Reading substitutions in a minibinder against a DUF2513 protein

The target, a DUF2513 domain-containing protein from Croceicoccus marinus (possibly one domain of it): MTRDMDTVRSLLLAIAGRSSDQAKEPFNDERFSGDELDFYMPLLSERGLIKTEMFNPLGANNIWLSVRLTWDGHDFLDTIRDDEIWRQTKEGVQKAGGFSLDLLKALAKGLVKKKIETHTGVELDL

The starting design, a 70-residue minibinder: MEELVKYLIKNPEKLNRNLIRNIIWGVVQGAKMSPEGKRIYKRLMKEIKKLPKKARKRLEKIVKEVEAEL

This is the structural model for those sequences.
């Protein structure tokens, strides 16, 4: 399985949409296969975008517990909620020749800064 | 494991099939591994029989499928 930028965004959106009560429950969303969750959850946690606990039922996909966004995860998701920002971010990452969460985050932040400066005329130090 | 069984039984209609299957897989596998796992398995089977007919039949079908694979 290779990393897909749209799946990353969709999964972060799904995690952000969980209530505080749902956060106490196993992650339960039919849009994502067990294989997708086993692939993306550790990667997002490693990069500090989410926190989660895991139960491994041996021979089946993991069960993902206490899944929530970190502060950095919320900040990142907020930069890519806008579909046009997301489209431009993906385009820039593709030109760089591969998937990198660090590059994705940096590009999304830069594009938001540029959009704000263009619309307001205010220079931002981000 | 016991907390996941409680979660499953509380509102089985709200859970997607893959999550249900993964929980049941862990319970069936655990029953093969320890007396504690067997106790949890027996607890699950007992609680499934108490469920409303639609939920009971759904979970029983998944149990049978998991047991056939293991």

The site on the target is mostly loop, running from E25 to E30 and from P57 to N61, with F55, I63 and L65 on strands and G34 in a helix. The binder faces it with its N-terminus, its first two helices and the loop between them. Every structure and binding outcome here comes from computation, and none has been measured. Each mutant is compared with the working design, the best one up to that point. Substitutions are always in the binder.

1. What's the likely effect of L4W? Likely a loss in binding. The binder's L4, in helix 1, rests against the target's F55 and I63, a hydrophobic patch that suits leucine. With tryptophan, the mutant cannot be placed reliably on the target, so its contacts are unknown. The indole may simply be too bulky for the space.

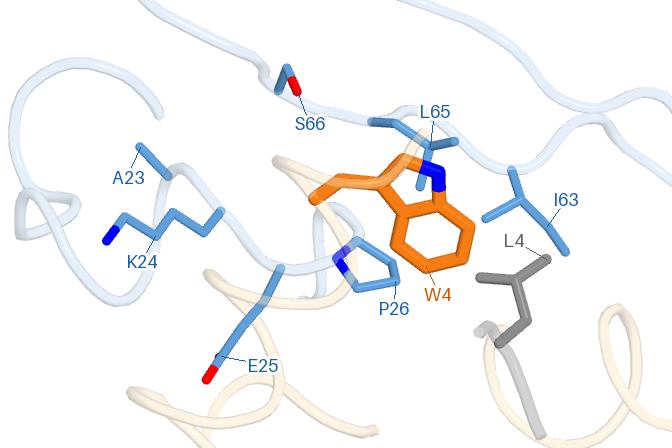
L4W laid onto the earlier design's pose near target P26, I63 and L65, with the old side chain gray, the new one orange and target residues blue. Dashes in these pictures mark polar contacts in a single prediction; only those that persist from model to model count as bonds in the text.

2. Is the L19E mutant likely to gain or lose affinity for the target? Likely to lose it. L19, in helix 2, lies against the target's P26, N28 and I63, and with glutamate no dependable binding arrangement emerges. A carboxylate is probably costly to bury beside proline and isoleucine, where leucine offers a matching nonpolar surface.

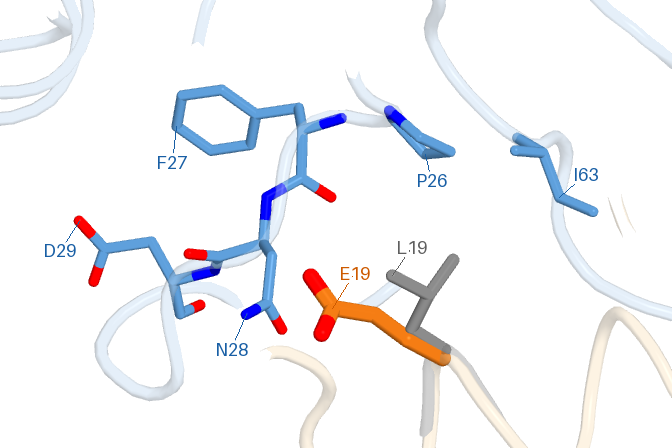
L19E laid onto the earlier design's pose, with target P26, N28 and I63.

3. Should N22S be considered a gain-of-binding mutant? Yes, the predicted gain is large. N22, in helix 2, touches the target's N61 and I63 without hydrogen bonding to either. Serine keeps the I63 contact and forms a hydrogen bond to the backbone of N61. The shorter side chain seems to put its polar group where the loop can use it. N22S enters the working design.

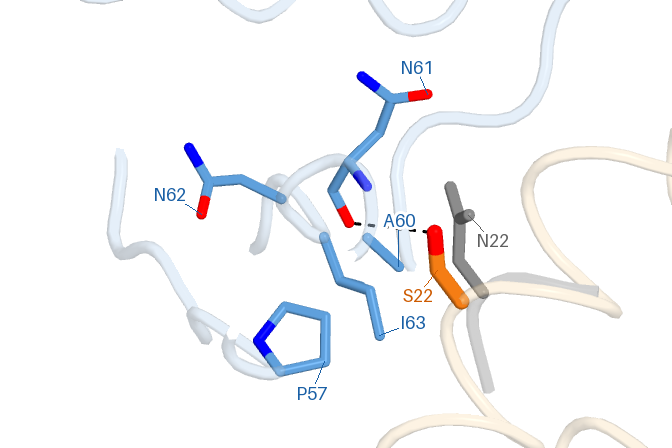
N22S with target A60, N61, N62 and I63.

4. How is binding affected by L15V? Positively, in the prediction. Leucine and valine alike only graze the target's N28 from this position in the loop between helices 1 and 2. The difference appears elsewhere, as the binder's Y7 gains a hydrogen bond to N28. The smaller, branched valine may let neighboring residues settle differently, an indirect benefit. L15V joins N22S in the working design.

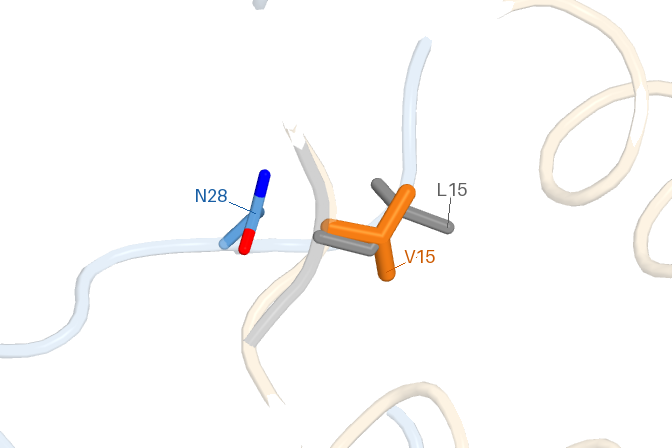
L15V with target N28.

5. Weaker or stronger: the binder with Y7M? Weaker, as modelled. Y7, in helix 1, leans on the target's E25 and P26 and now also hydrogen bonds to N28. Methionine preserves the contacts with E25 and P26 but has no hydroxyl, and the bond to N28 disappears. Nonpolar contact alone appears to do only part of tyrosine's job.

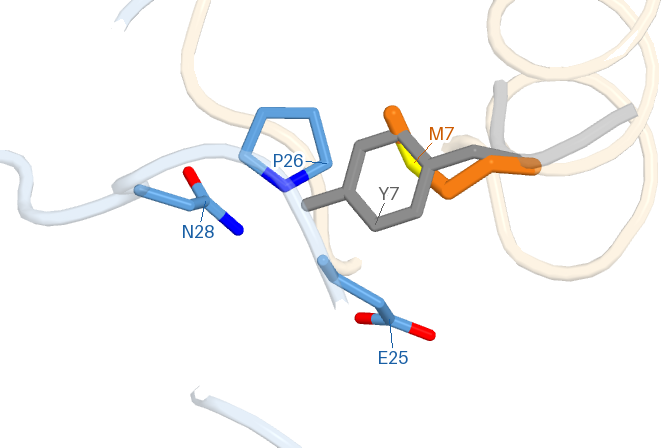
Y7M with target E25, P26 and N28.

6. What's the likely effect of K61R? Likely no real change. The binder's K61 is in helix 4 and has no lasting contact with the target, nor does arginine in its place. Trading one positive side chain for another away from the interface gives the target little to respond to. The working design keeps lysine.

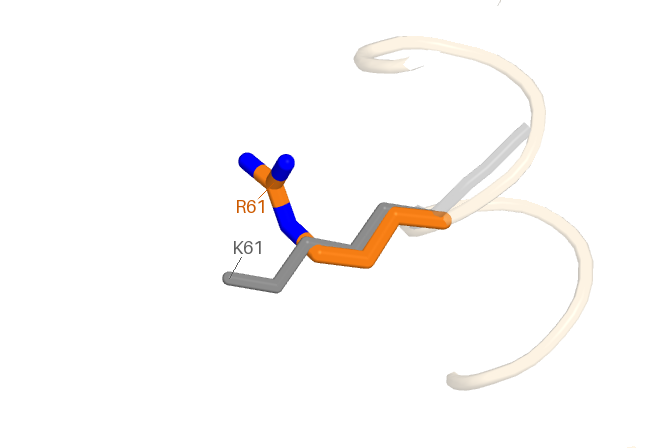
K61R, with no target residue close enough to be drawn.

7. Is the K14E mutant likely to gain or lose affinity? Likely neither; affinity probably holds. K14, in the loop after helix 1, hydrogen bonds to the target's N28 through its own backbone. Glutamate makes the same bond, which would explain why even a charge reversal matters so little. The substitution is not carried forward.

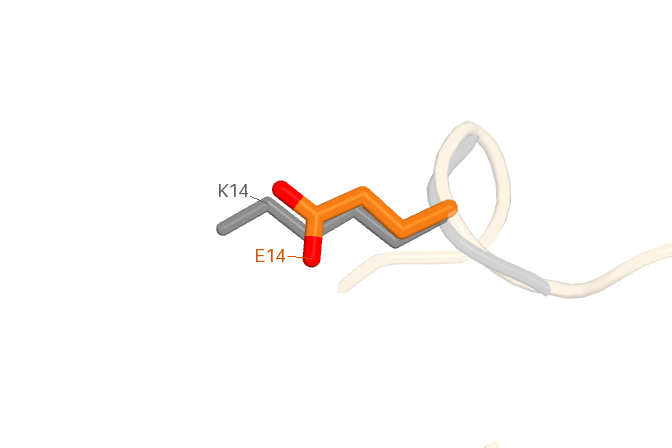
K14E, with no target residue near enough to appear.

8. Should Y7Q be considered a gain-of-binding mutant? No, it is predicted to bind much more weakly. Of tyrosine's partners on the target, E25, P26 and N28, glutamine retains only E25. Its amide could in principle hydrogen bond, yet it makes no bond to N28. Methionine keeps P26 and suffers less, suggesting that both nonpolar contact with the proline and the bond to N28 contribute.

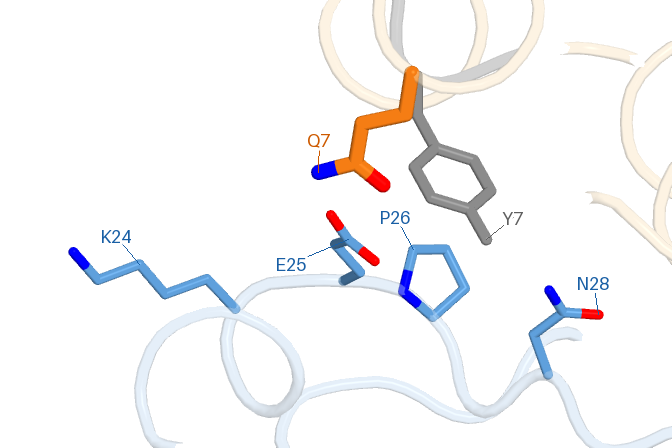
Y7Q with target K24, E25, P26 and N28.

9. How is binding affected by K14R? It isn't, really, according to the prediction. Arginine maintains the backbone hydrogen bond to the target's N28 and adds no contact, despite the acidic residues in that target loop. With lysine, glutamate and arginine faring alike, this position seems to contribute through its main chain. K14 stays.

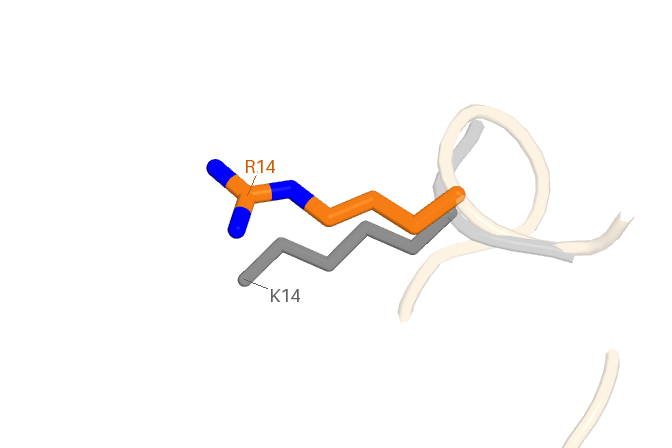
K14R, with no target residue within drawing range.

10. Weaker or stronger: the binder with W25V? Neither, as computed. In the working design, W25 of helix 2 covers the target's P57, G59 and A60 and hydrogen bonds to the backbone of P57 and L58. Valine touches only P57 and A60 and loses the bonds, while the binder's Q29 gains a packing contact with L58. That may compensate, or the tryptophan may contribute less than its contacts suggest. W25 is retained.

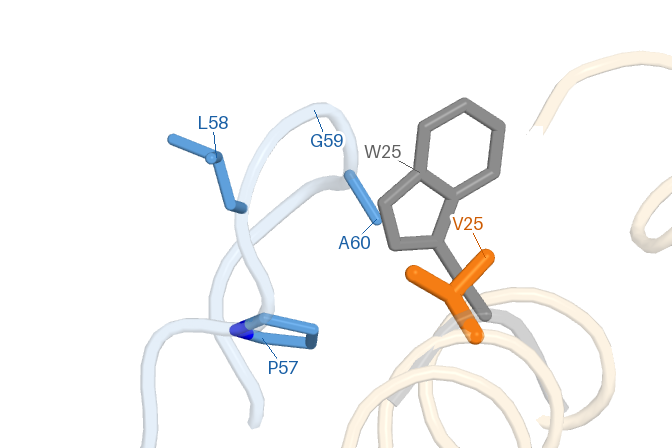
W25V with target P57, L58, G59 and A60.

11. What's the likely effect of L4F? Likely a large loss in binding. In the working design, the binder's L4 nestles against the target's I63. With phenylalanine, the prediction settles on no trustworthy complex. Both side chains are hydrophobic, so shape is the probable cause: a rigid, flat ring may not fit where a branched aliphatic group does.

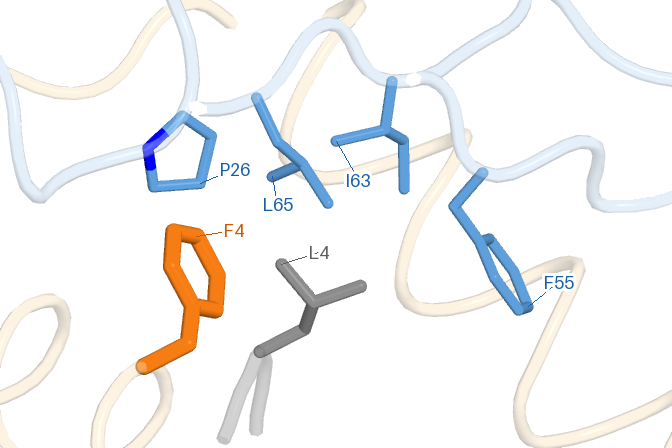
L4F laid onto the earlier design's pose, with target P26, F55, I63 and L65.

12. Is L4W likely to gain or lose affinity now that the working design carries L15V and N22S? Likely to lose a great deal. Tryptophan again replaces the leucine that meets the target's I63, and again the binder's placement is uncertain. Both aromatics tried here fare poorly, consistent with limited room at position 4.

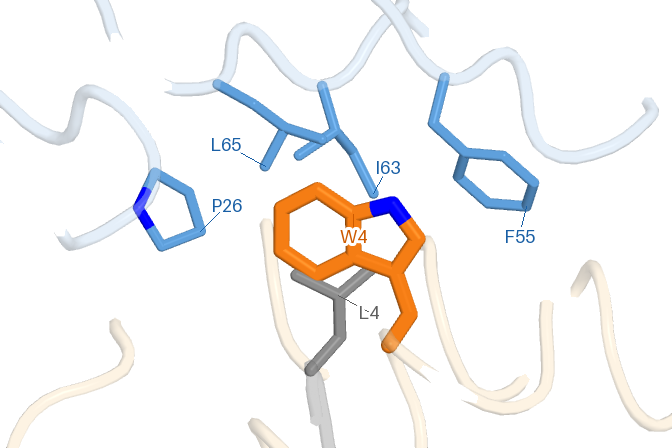
L4W in the later background, with target P26, F55, I63 and L65.

13. Should L19V be considered a gain-of-binding mutant? No, the computed loss is large. Leucine fits against the target's P26, N28 and I63, whereas valine merely brushes P26, F27 and N28. The binder also loses the hydrogen bond from its Y7 to N28 and the contact between its N18 and the target's N61. Taken with L19E, this suggests that position 19 needs both nonpolar character and reach, and that it steadies surrounding contacts.

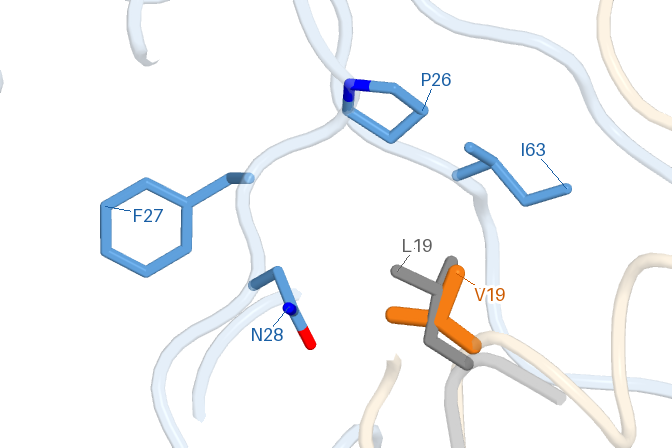
L19V with target P26, F27, N28 and I63.

14. How is binding affected by Q29S? Hardly at all, in the model. Q29, in helix 2, hydrogen bonds to the backbone of the target's L58. The shorter serine gives up that bond and just skims P57. The contacts do not explain the even outcome, though water might readily replace such a bond. The working design keeps Q29.

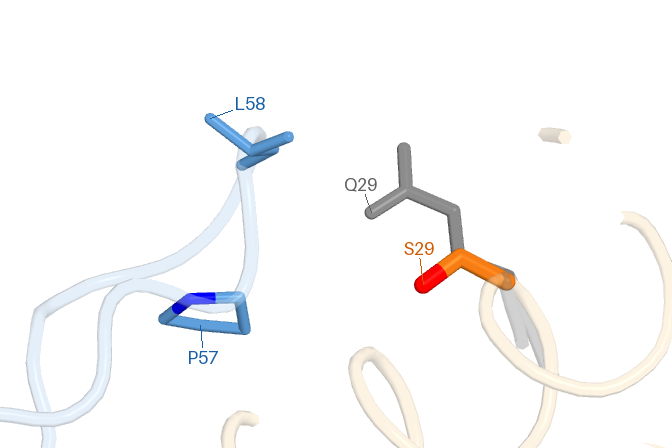
Q29S with target P57 and L58.

15. Weaker or stronger: the binder with W25F? Neither is predicted. Phenylalanine still lies against the target's G59 and A60, but it loses contact with P57 and, lacking the indole NH, makes no hydrogen bonds to the P57 and L58 backbone. Since valine is also tolerated, modest nonpolar contact with this loop may be enough. W25 remains.

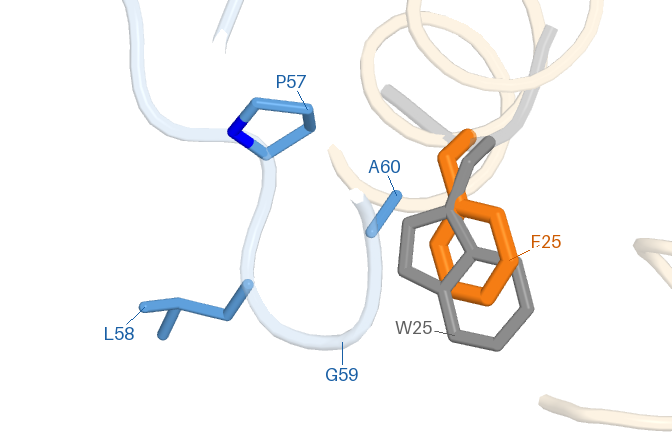
W25F with target P57, L58, G59 and A60.

16. What's the likely effect of N16R? Likely a steep drop in binding. N16, in the loop before helix 2, hydrogen bonds to the target's N28 through both backbone and side chain, and touches E30. Arginine keeps the backbone bond and meets D29 and E30, but the side-chain bond is gone, as is the contact between the binder's N18 and the target's N61. Placing positive charge beside acidic residues apparently does not repay those losses.

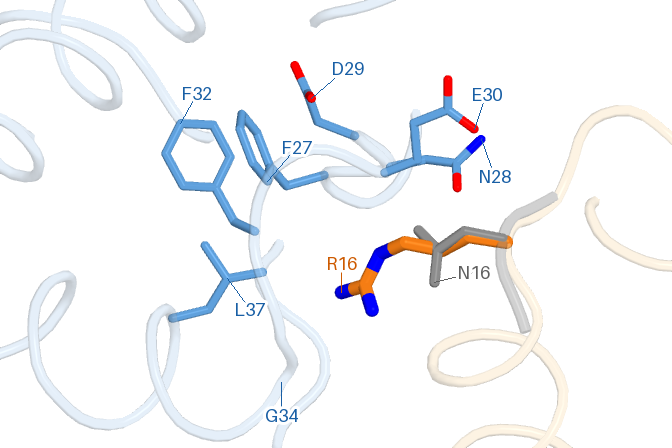
N16R with target N28, D29, E30 and neighboring residues.

17. Is the N16S mutant likely to gain or lose affinity? Likely to lose it. Serine preserves the backbone bond to the target's N28 and the contact with E30. Like arginine, it forfeits the side-chain bond to N28, and the binder's N18 no longer touches the target's N61. A smaller and a larger replacement sharing these losses suggests that asparagine's length and amide geometry are what count.

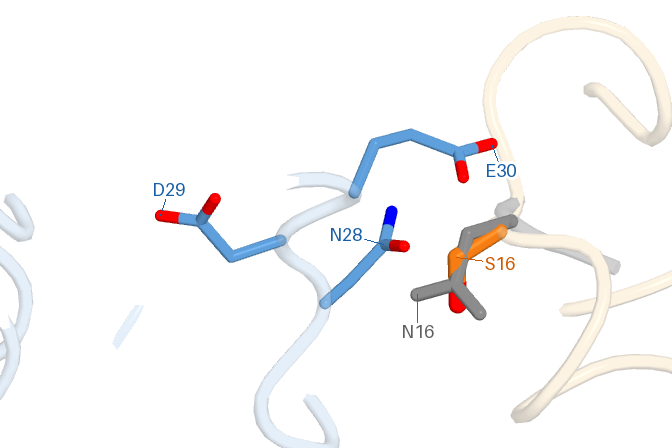
N16S with target N28, D29 and E30.

The best design overall carries L15V/N22S. It is predicted to bind far better than the starting design, and its interface is modelled with confidence.

The final sequence: MEELVKYLIKNPEKVNRNLIRSIIWGVVQGAKMSPEGKRIYKRLMKEIKKLPKKARKRLEKIVKEVEAEL

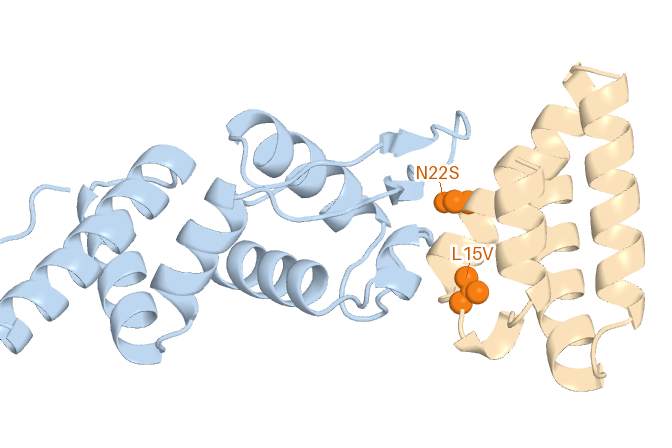
The whole final complex, with the target pale blue, the binder pale orange and the side chains that differ from the start as orange spheres.

The predictions favor a binder that surrounds the target's N28 with hydrogen bonds and fits nonpolar side chains against P26 and I63. On the binder, that means asparagine at 16 and tyrosine at 7, whose ring also meets E25 and P26, along with the backbone bonds from 14 and 16. Valine at 15 appears to help indirectly. Leucine is favored at both 4 and 19, and at 22 a small serine that bonds to the backbone of the target's N61.

Binder positions 14, 25, 29 and 61 tolerate the substitutions tried, so the hydrogen bonds to the target's P57 and L58 look less important than those to N28 and N61. The predictions argue against aromatic bulk at 4, a negative charge or shorter side chain at 19, and replacements at 7 or 16 that give up a hydrogen bond to N28.